The target is a tetratricopeptide repeat protein from Chloroflexota.

Target sequence, possibly one domain of the full protein: MYDSNLTHEEREKFIRLCQAAQASVRAGNLTEARLYYRVAVQLHPYSSSVWLALAKIASTVADQQVALENVLSINPRHPEARQLLADLMTSGGSSPA

Starting nanobody, numbered sequentially along the chain: QVQLVESGGGLVQPGGSLRLSCAASRSISLLRIMGWYRQAPGKERESVASHNGFGSTNYADSVKGRFTISRDNAKNTVYLQMNSLKPEDTAVYYCTTENPVRREESWGQGTQVTVSS

The predicted pose of the binder on its target:
């Protein structure tokens, strides 16, 4: 487990941001949830769980793809992220060259 | 693979303004960091400005208050508004994008800015 780069204060802030994001999702406030999670990944960019959360609520394909690729960069065997990325790649292609 | 193309450089007098543009070949995620670097002759490449997609910006001390970075996600473009230009701003300016996890970065070819009287 590799989270040794956070100060105590940064870890506490990260936890509060994730909790606020989760509450925002439950309330249907996805714009606020994305803001909280985006700050959380600035503090702790190696949290695969937060990248996955961002992917699930992403408002654009570009954001979803980056978030899923980051999950797989951290945890290459993540089965949900692999499936979601595969689905994204096969459902999005339409435009000619 | 995203391609970045800079434009808007040129020759300008001290005190003048230029607006640099960096067009991406496809949509750039808000989760990527966009930035501008510059390299003057005989000097190391230095960071000028960065934008993290959420409105958070950083600037080199030498350009604060004069340069503004902005992003237009609908046009897949990032801008650098350069005001009150000085001869010391003369450099090739490069647009960059960076993934904060994979630490990969892409660079444009650069655009020359020359400030001289």
């Amino acid at each position: 487990m590799y989270d040794s780069n956070l100060t105590h204060e940064e870890r506490e802030k990260f936890i509060r941001l994730c909790q606020a994001a989760q509450a925002s999702v439950r309330a249907g406030n996805l714009t606020e949830a994305r803001l909280y999670y985006r700050v959380a990944v600035q503090l702790h960019p190696y949290s695969s769980s937060v990248w996955l959360a961002l992917a699930k609520i992403a408002s654009t394909v570009a954001d979803q793809q980056v978030a899923l690729e980051n999950v797989l960069s951290i945890n290459p065997r993540h089965p949900e992220a692999r499936q979601l990325l595969a689905d994204l790649m096969t459902s999005g292609g339409s435009s000619p060259a | 693979q995203v391609q970045l193309v800079e434009s808007g450089g040129g020759l300008v007098q001290p005190g003048g303004s230029l607006r640099l543009s960096c067009a991406a070949s496809r949509s750039i995620s808000l989760l990527r960091i966009m930035g501008w670097y510059r390299q003057a002759p005989g000097k190391e490449r230095e960071s000028v400005a960065s934008h993290n997609g959420f409105g958070s910006t950083n600037y080199a001390d030498s350009v604060k208050g004069r340069f503004t970075i902005s992003r237009d996600n609908a046009k897949n473009t990032v801008y650098l508004q350069m005001n009150s230009l000085k001869p010391e701003d003369t450099a090739v300016y490069y647009c960059t994008t960076e993934n904060p996890v994979r630490r990969e970065e892409s660079w444009g070819q650069g655009t020359q800015v020359t400030v001289s009287s």

All structures and binding outcomes here are computed predictions, and none has been checked by experiment.

Due to L31F, the predicted interaction is greatly reinforced. Position 31 lies in the binder's CDR1 loop, where leucine rests against W51, D63, V66 and A67 on the target's helices. Phenylalanine keeps target W51, D63 and V66, gives up A67 and reaches L54, while binder P100 loses its contact with target W51. The likely explanation is that a broad, flat ring fills this largely hydrophobic patch more completely than leucine does. This mutant becomes the running best.

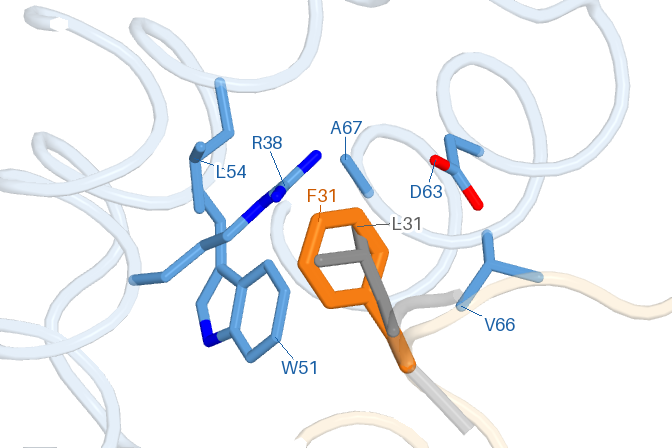
L31F is shown among target R38, W51, L54, D63, V66 and A67, with the old side chain in gray, the new one in orange and the target's residues in blue. Only one of the repeated predictions is pictured each time, with dashes for its possible hydrogen bonds; the discussion ignores those that don't recur across predictions.

A note on F54M: predicted binding goes down. In CDR2, the binder's phenylalanine lies against target R38. Methionine touches both R38 and Q42 of the target, and binder F31 now meets R38 as well, so wider contact does not guarantee a better interface. An aromatic face is a good partner for arginine, and a flexible methionine may be a poor substitute for it. The running best keeps F54.

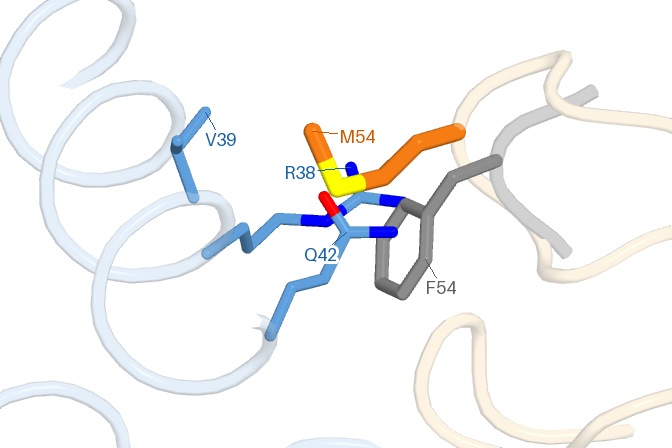
F54M is shown beside target R38, V39 and Q42.

Were the binder to take on L30D, the expected result would be a large loss of binding. This CDR1 leucine leans on target D63 and also hydrogen-bonds to it through the backbone. Aspartate preserves the backbone bond and forms a salt bridge with target R38, while binder F31 and R102 pick up contacts with target R38 and S73, respectively. However, the new carboxylate sits close to the negative charge of target D63. That repulsion, together with the loss of leucine's packing, probably outweighs the gains, which is a reason to check every neighbor of a new charge. L30 stays.

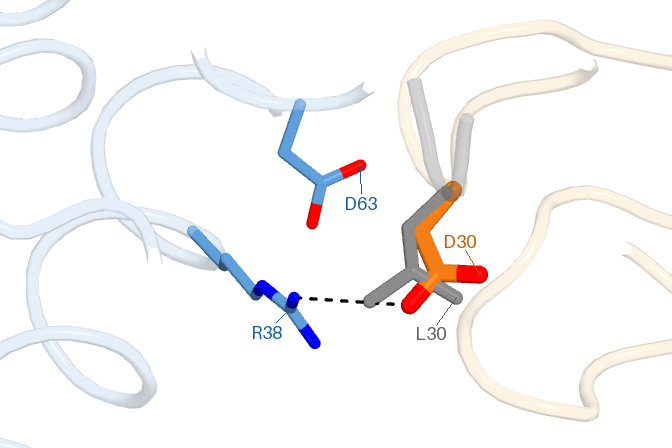
L30D is shown with target R38 and D63.

Due to N99L, the modelled interaction is severely undermined. The binder's N99, in CDR3, makes a hydrogen bond to target N70. Leucine is similar in size but has no polar group on its side chain, and it settles against target V66 instead. The new hydrophobic contact apparently cannot repay the lost hydrogen bond, and the replacement is dropped.

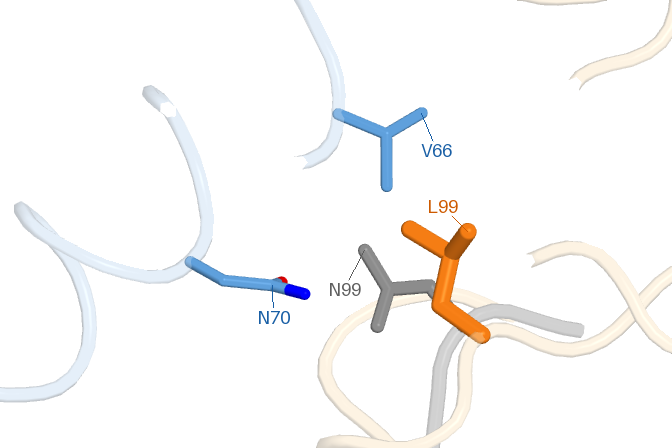
N99L is shown next to target V66 and N70.

With G55L, predicted binding goes down. Neither glycine nor leucine at this CDR2 position has a lasting contact with the target. Elsewhere, binder F31 gains a contact with target R38 and binder V101 with target P45, so the contacts do not explain the decline. Glycine can adopt backbone angles that strain other residues, and the loop may rely on that freedom. The running best is unchanged.

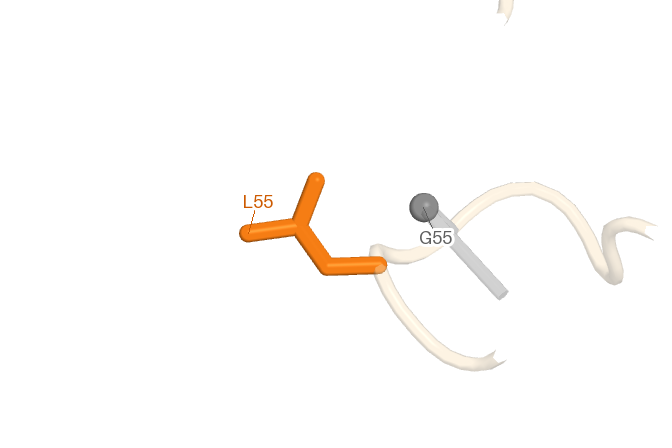
G55L is shown with no target residue near enough to draw.

Were the binder to carry S29N, the result would be a steep fall in predicted binding. Serine 29 of CDR1 nestles against target A62, D63 and V66 and hydrogen-bonds to D63. With asparagine, the binder can no longer be placed reliably on the target, so there are no new contacts to interpret. Asparagine can also form hydrogen bonds, but its larger amide may not fit where the small hydroxyl does. S29 is retained.

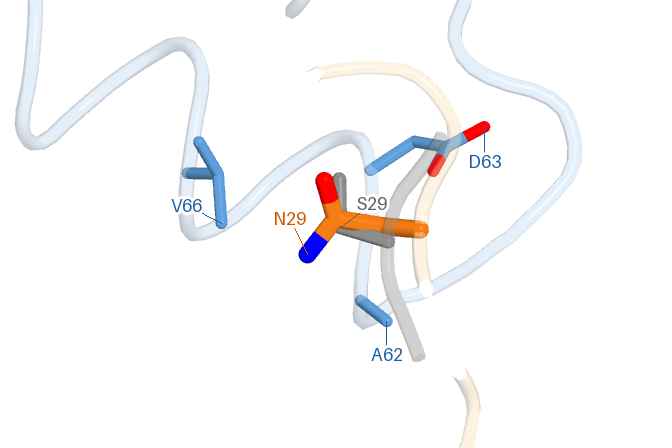
S29N is shown with target A62, D63 and V66.

Due to F54N, the computed interaction is much weaker. The CDR2 ring's contact with target R38 gives way to a hydrogen bond from asparagine to target Q42, and binder F31 gains a contact with target R38. Both methionine and asparagine thus reach target Q42, and both fare worse than phenylalanine. This suggests that the ring against arginine is what matters, with methionine perhaps losing less because it preserves some of that packing. F54 again remains in place.

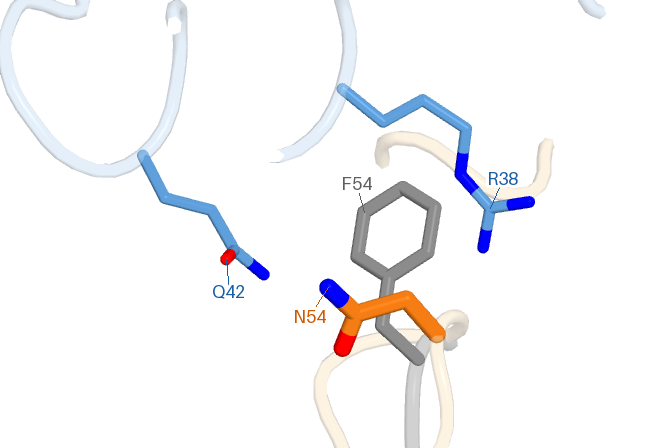
F54N is shown alongside target R38 and Q42.

A note on F31L/N99V/R103Y: predicted binding drops sharply. Before the change, binder F31 in CDR1 contacts target W51, L54, D63 and V66. In CDR3, binder N99 hydrogen-bonds to target N70, while binder R103 has no consistent partner. The mutant yields no trustworthy model of the complex. Returning to leucine at 31 undoes an earlier gain, and valine at 99 cannot make a side-chain hydrogen bond, so both are reasonable suspects. The blame cannot be divided among replacements made together, though, and none is carried forward.

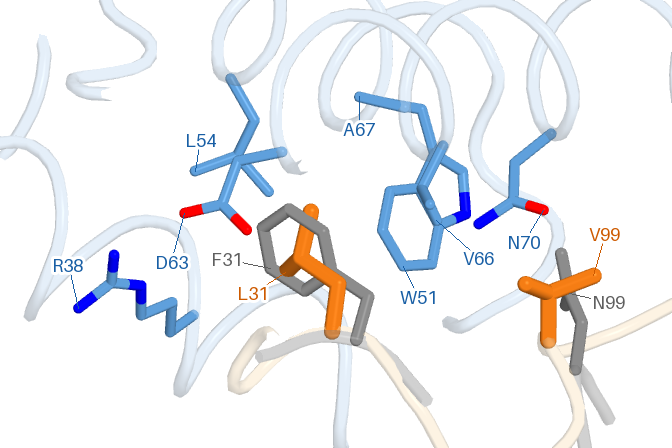
F31L/N99V is shown among target residues including W51, L54, D63, V66 and N70.

Were the binder to adopt N99Q, the expected result would be a loss of binding. Glutamine offers the same amide as asparagine on a side chain one carbon longer. Even so, this CDR3 position loses its hydrogen bond to target N70 and rests on target V66, while binder V101 gains a contact with target P45. The penalty is smaller than with leucine, but the bond seems to require the appropriate reach as well as the appropriate chemical group. The running best still differs from the start only by L31F.

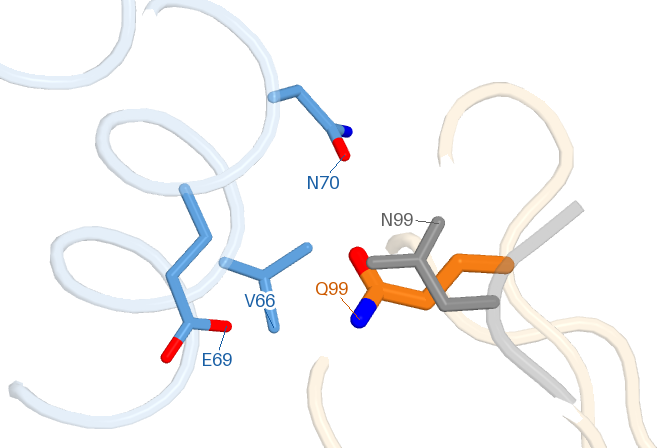
N99Q is shown with target V66, E69 and N70.

Due to S27M/N52D/N58K, the predicted interaction is reinforced. In CDR1, binder S27 only grazes target A62, whereas the longer methionine lies against both T60 and A62 of the target. In CDR2, binder position 52 goes from no lasting contact to a faint brush with target Q42, and position 58 has no regular partner as either asparagine or lysine. Methionine's added packing is the most visible explanation, but this mutant does not separate it from the two changes in charge. All three replacements join L31F in the running best.

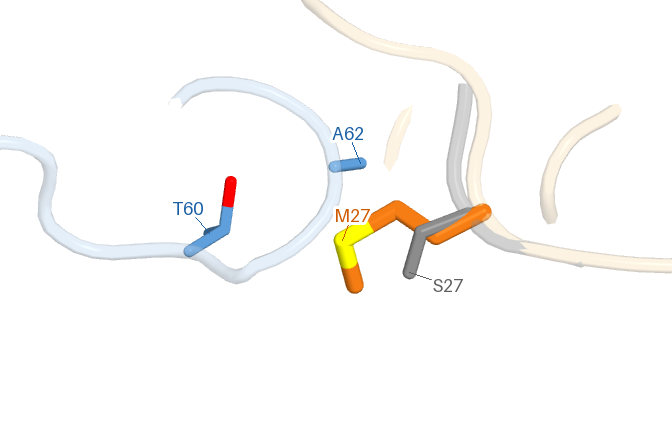
S27M is shown beside target T60 and A62.

With L30Y, predicted binding goes down steeply. In the running best, this CDR1 leucine makes a backbone hydrogen bond to target D63, and with tyrosine the binder finds no dependable position on the target. A backbone bond might seem to leave the side chain free to vary, but a bulky ring could displace the loop that presents it. Together with the aspartate result, this suggests that the site prefers an uncharged side chain of moderate size. L30 is kept.

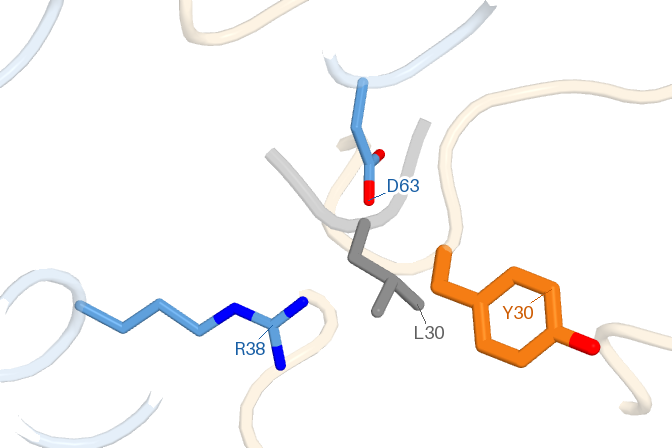
L30Y is overlaid on the earlier design's pose, with target R38 and D63.

Were the binder to take on N99L/V101A/R103Q, the result would be a large loss of predicted binding. All three positions are in CDR3. Binder N99 supplies the hydrogen bond to target N70, binder V101 sits among target P45, Y46, W51, N70 and I74, and binder R103 just skims target Y2 and Y46. The mutant's placement is too uncertain for its contacts to be read. N99L has already proved costly alone, and shrinking valine to alanine plausibly leaves a hydrophobic hollow underfilled, although that effect is not isolated here. The mutant is set aside.

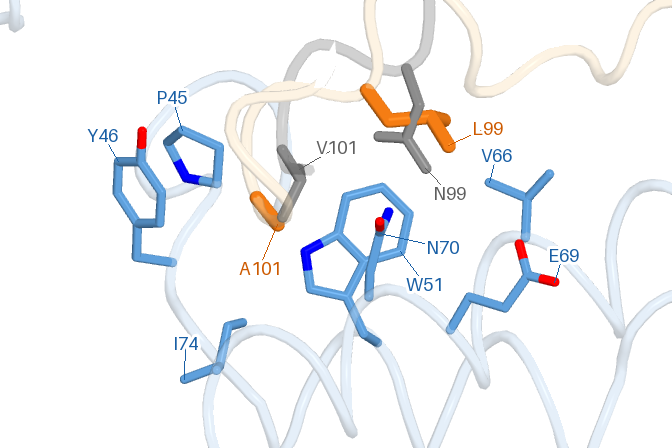
N99L/V101A is shown among target residues including P45, Y46, W51, N70 and I74.

Due to S29I, the modelled interaction is badly undermined. Isoleucine removes the hydroxyl suited to hydrogen bonding with target D63 and brings a branched side chain to the spot where the CDR1 serine meets target A62, D63 and V66. No reliable bound arrangement emerges. A larger polar residue and a larger nonpolar one have now both fared poorly, which points to limited room at this position. The running best keeps its serine.

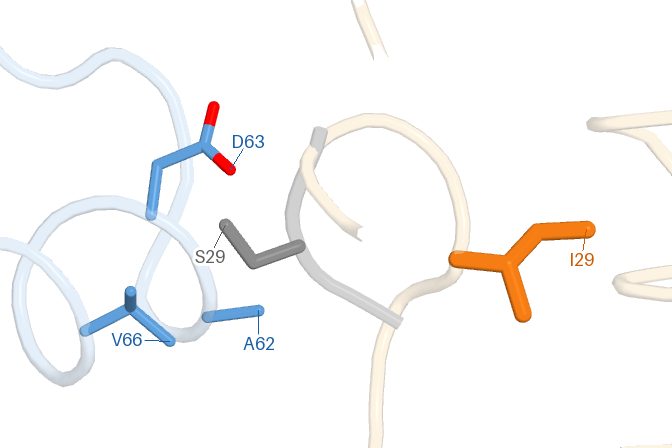
S29I is overlaid on the earlier design's pose, with target A62, D63 and V66.

A note on M27Y: predicted binding falls a long way. The CDR1 methionine spans target T60 and A62, but tyrosine holds only A62, and nearby binder S29 loses its own contact with that alanine. A rigid ring probably follows this surface less well than a flexible chain, and it may disturb the neighboring part of the loop too. M27 stays.

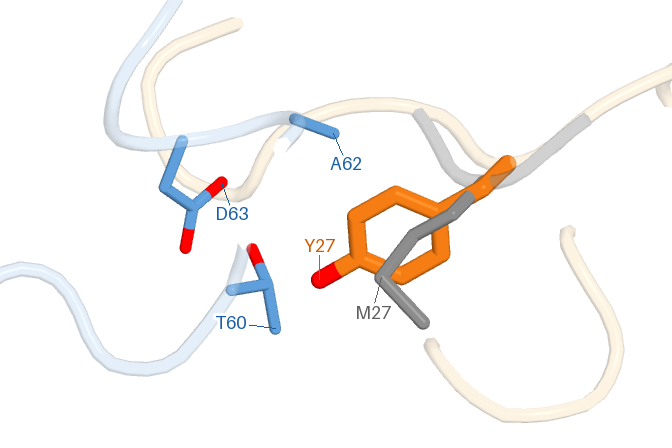
M27Y is shown with target T60, A62 and D63.

Were the binder to carry E105R, the expected result would be an improvement in binding. This CDR3 position has no persistent contact with the target before or after, and the only contact change is that binder F31 no longer rests on target V66. Direct contacts therefore do not account for the gain. Trading a negative charge for a positive one might suit a site that includes the target's acidic D63 and E69, or it might alter the loop's preferred shape, but both ideas are conjecture. E105R enters the running best.

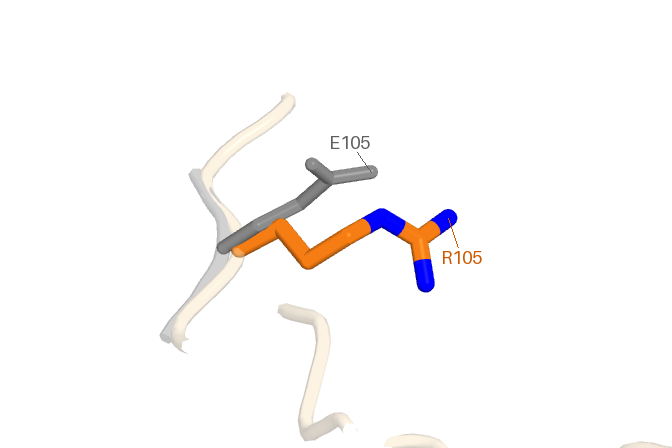
E105R is shown with no target residue close enough to appear.

Due to V101F, the predicted interaction is greatly weakened. Valine in CDR3 fits among target Y46, W51, N70 and I74, and with phenylalanine the complex cannot be modelled with confidence. Both side chains are hydrophobic, so size and shape are the likely problem. The aromatic ring that helps at binder position 31 seems too large here, and V101 remains.

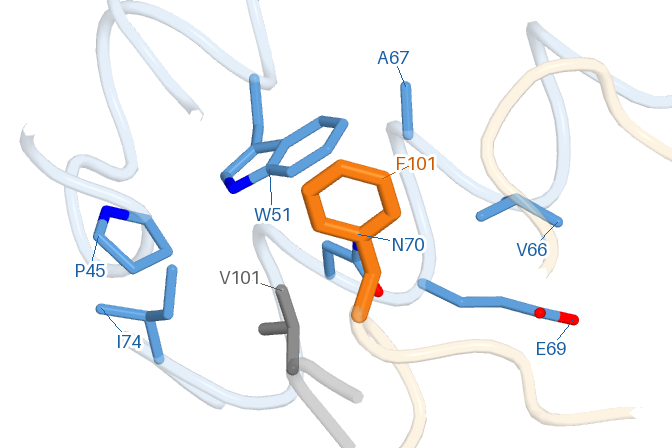
V101F is overlaid on the earlier design's pose, among target residues including P45, W51, N70 and I74.

With F31L/K58N/V101I, predicted binding goes far down. In the running best, binder F31 in CDR1 contacts target W51, L54 and D63, binder K58 in CDR2 has no stable partner, and binder V101 in CDR3 contacts target Y46, W51, N70 and I74. The mutant has no convincing docked structure. Loss of the favorable ring at 31 is a plausible contributor, and isoleucine's extra carbon may crowd the site at 101, but the individual effects cannot be told apart. None of these replacements is kept.

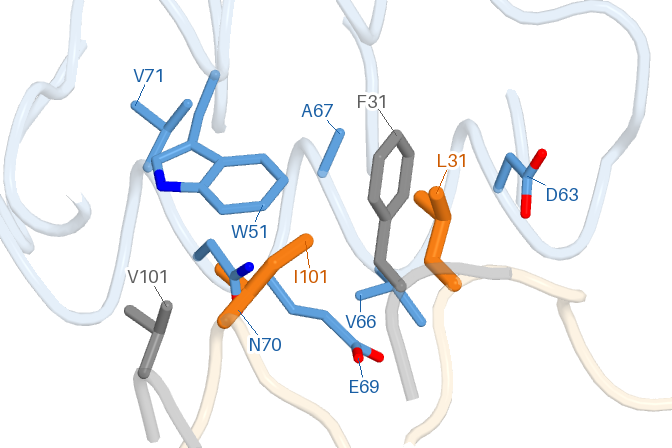
F31L/V101I is overlaid on the earlier design's pose, among target residues including W51, D63, V66 and N70.

The best design overall is S27M/L31F/N52D/N58K/E105R, which has a confidently modelled interface and is predicted to bind far better than the starting nanobody.

Its sequence is: QVQLVESGGGLVQPGGSLRLSCAASRMISLFRIMGWYRQAPGKERESVASHDGFGSTKYADSVKGRFTISRDNAKNTVYLQMNSLKPEDTAVYYCTTENPVRRERSWGQGTQVTVSS

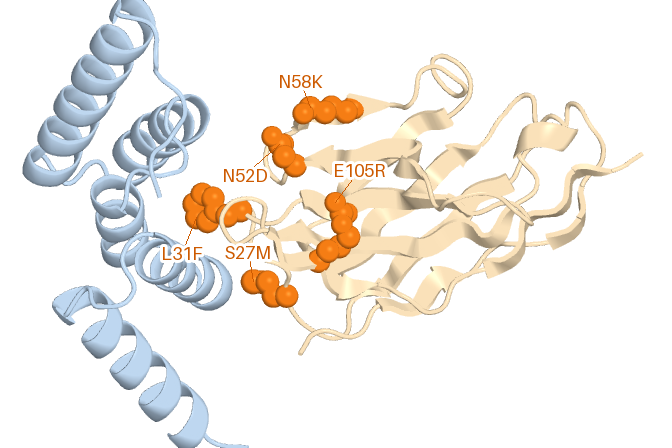
The whole final complex is shown with the target in pale blue, the binder in pale orange and the side chains that differ from the start as orange spheres.

Against this target, the predictions favor a binder whose CDR1 and CDR3 fit closely to the helical surface around target W51, D63, V66 and N70. In CDR1, the clearest gain comes from phenylalanine at 31, lying against target W51, L54 and D63. A small serine at binder position 29 and the backbone of leucine at 30 both hydrogen-bond to target D63. Flexible methionine at binder position 27 covers target T60 and A62, and binder R32, which is never varied, rests on target V66.

In CDR3, the predictions favor asparagine at 99 for its hydrogen bond to target N70, and compact valine at 101 among target Y46, W51, N70 and I74. Binder R102, also never varied, forms a salt bridge with target E69. CDR2 contributes an aromatic ring at 54 against target R38. Away from the direct contacts, the binder does better with arginine than glutamate at 105 and with glycine than leucine at 55, while D52 and K58 are supported only as part of a group.

The changes to avoid in the binder, according to these predictions, are larger side chains at 29, aromatic rings at 27, 30 or 101, and a negative charge at 30 beside target D63. They also disfavor giving up the ring at 54 or the hydrogen bond at 99, even when the replacement makes a new contact of its own.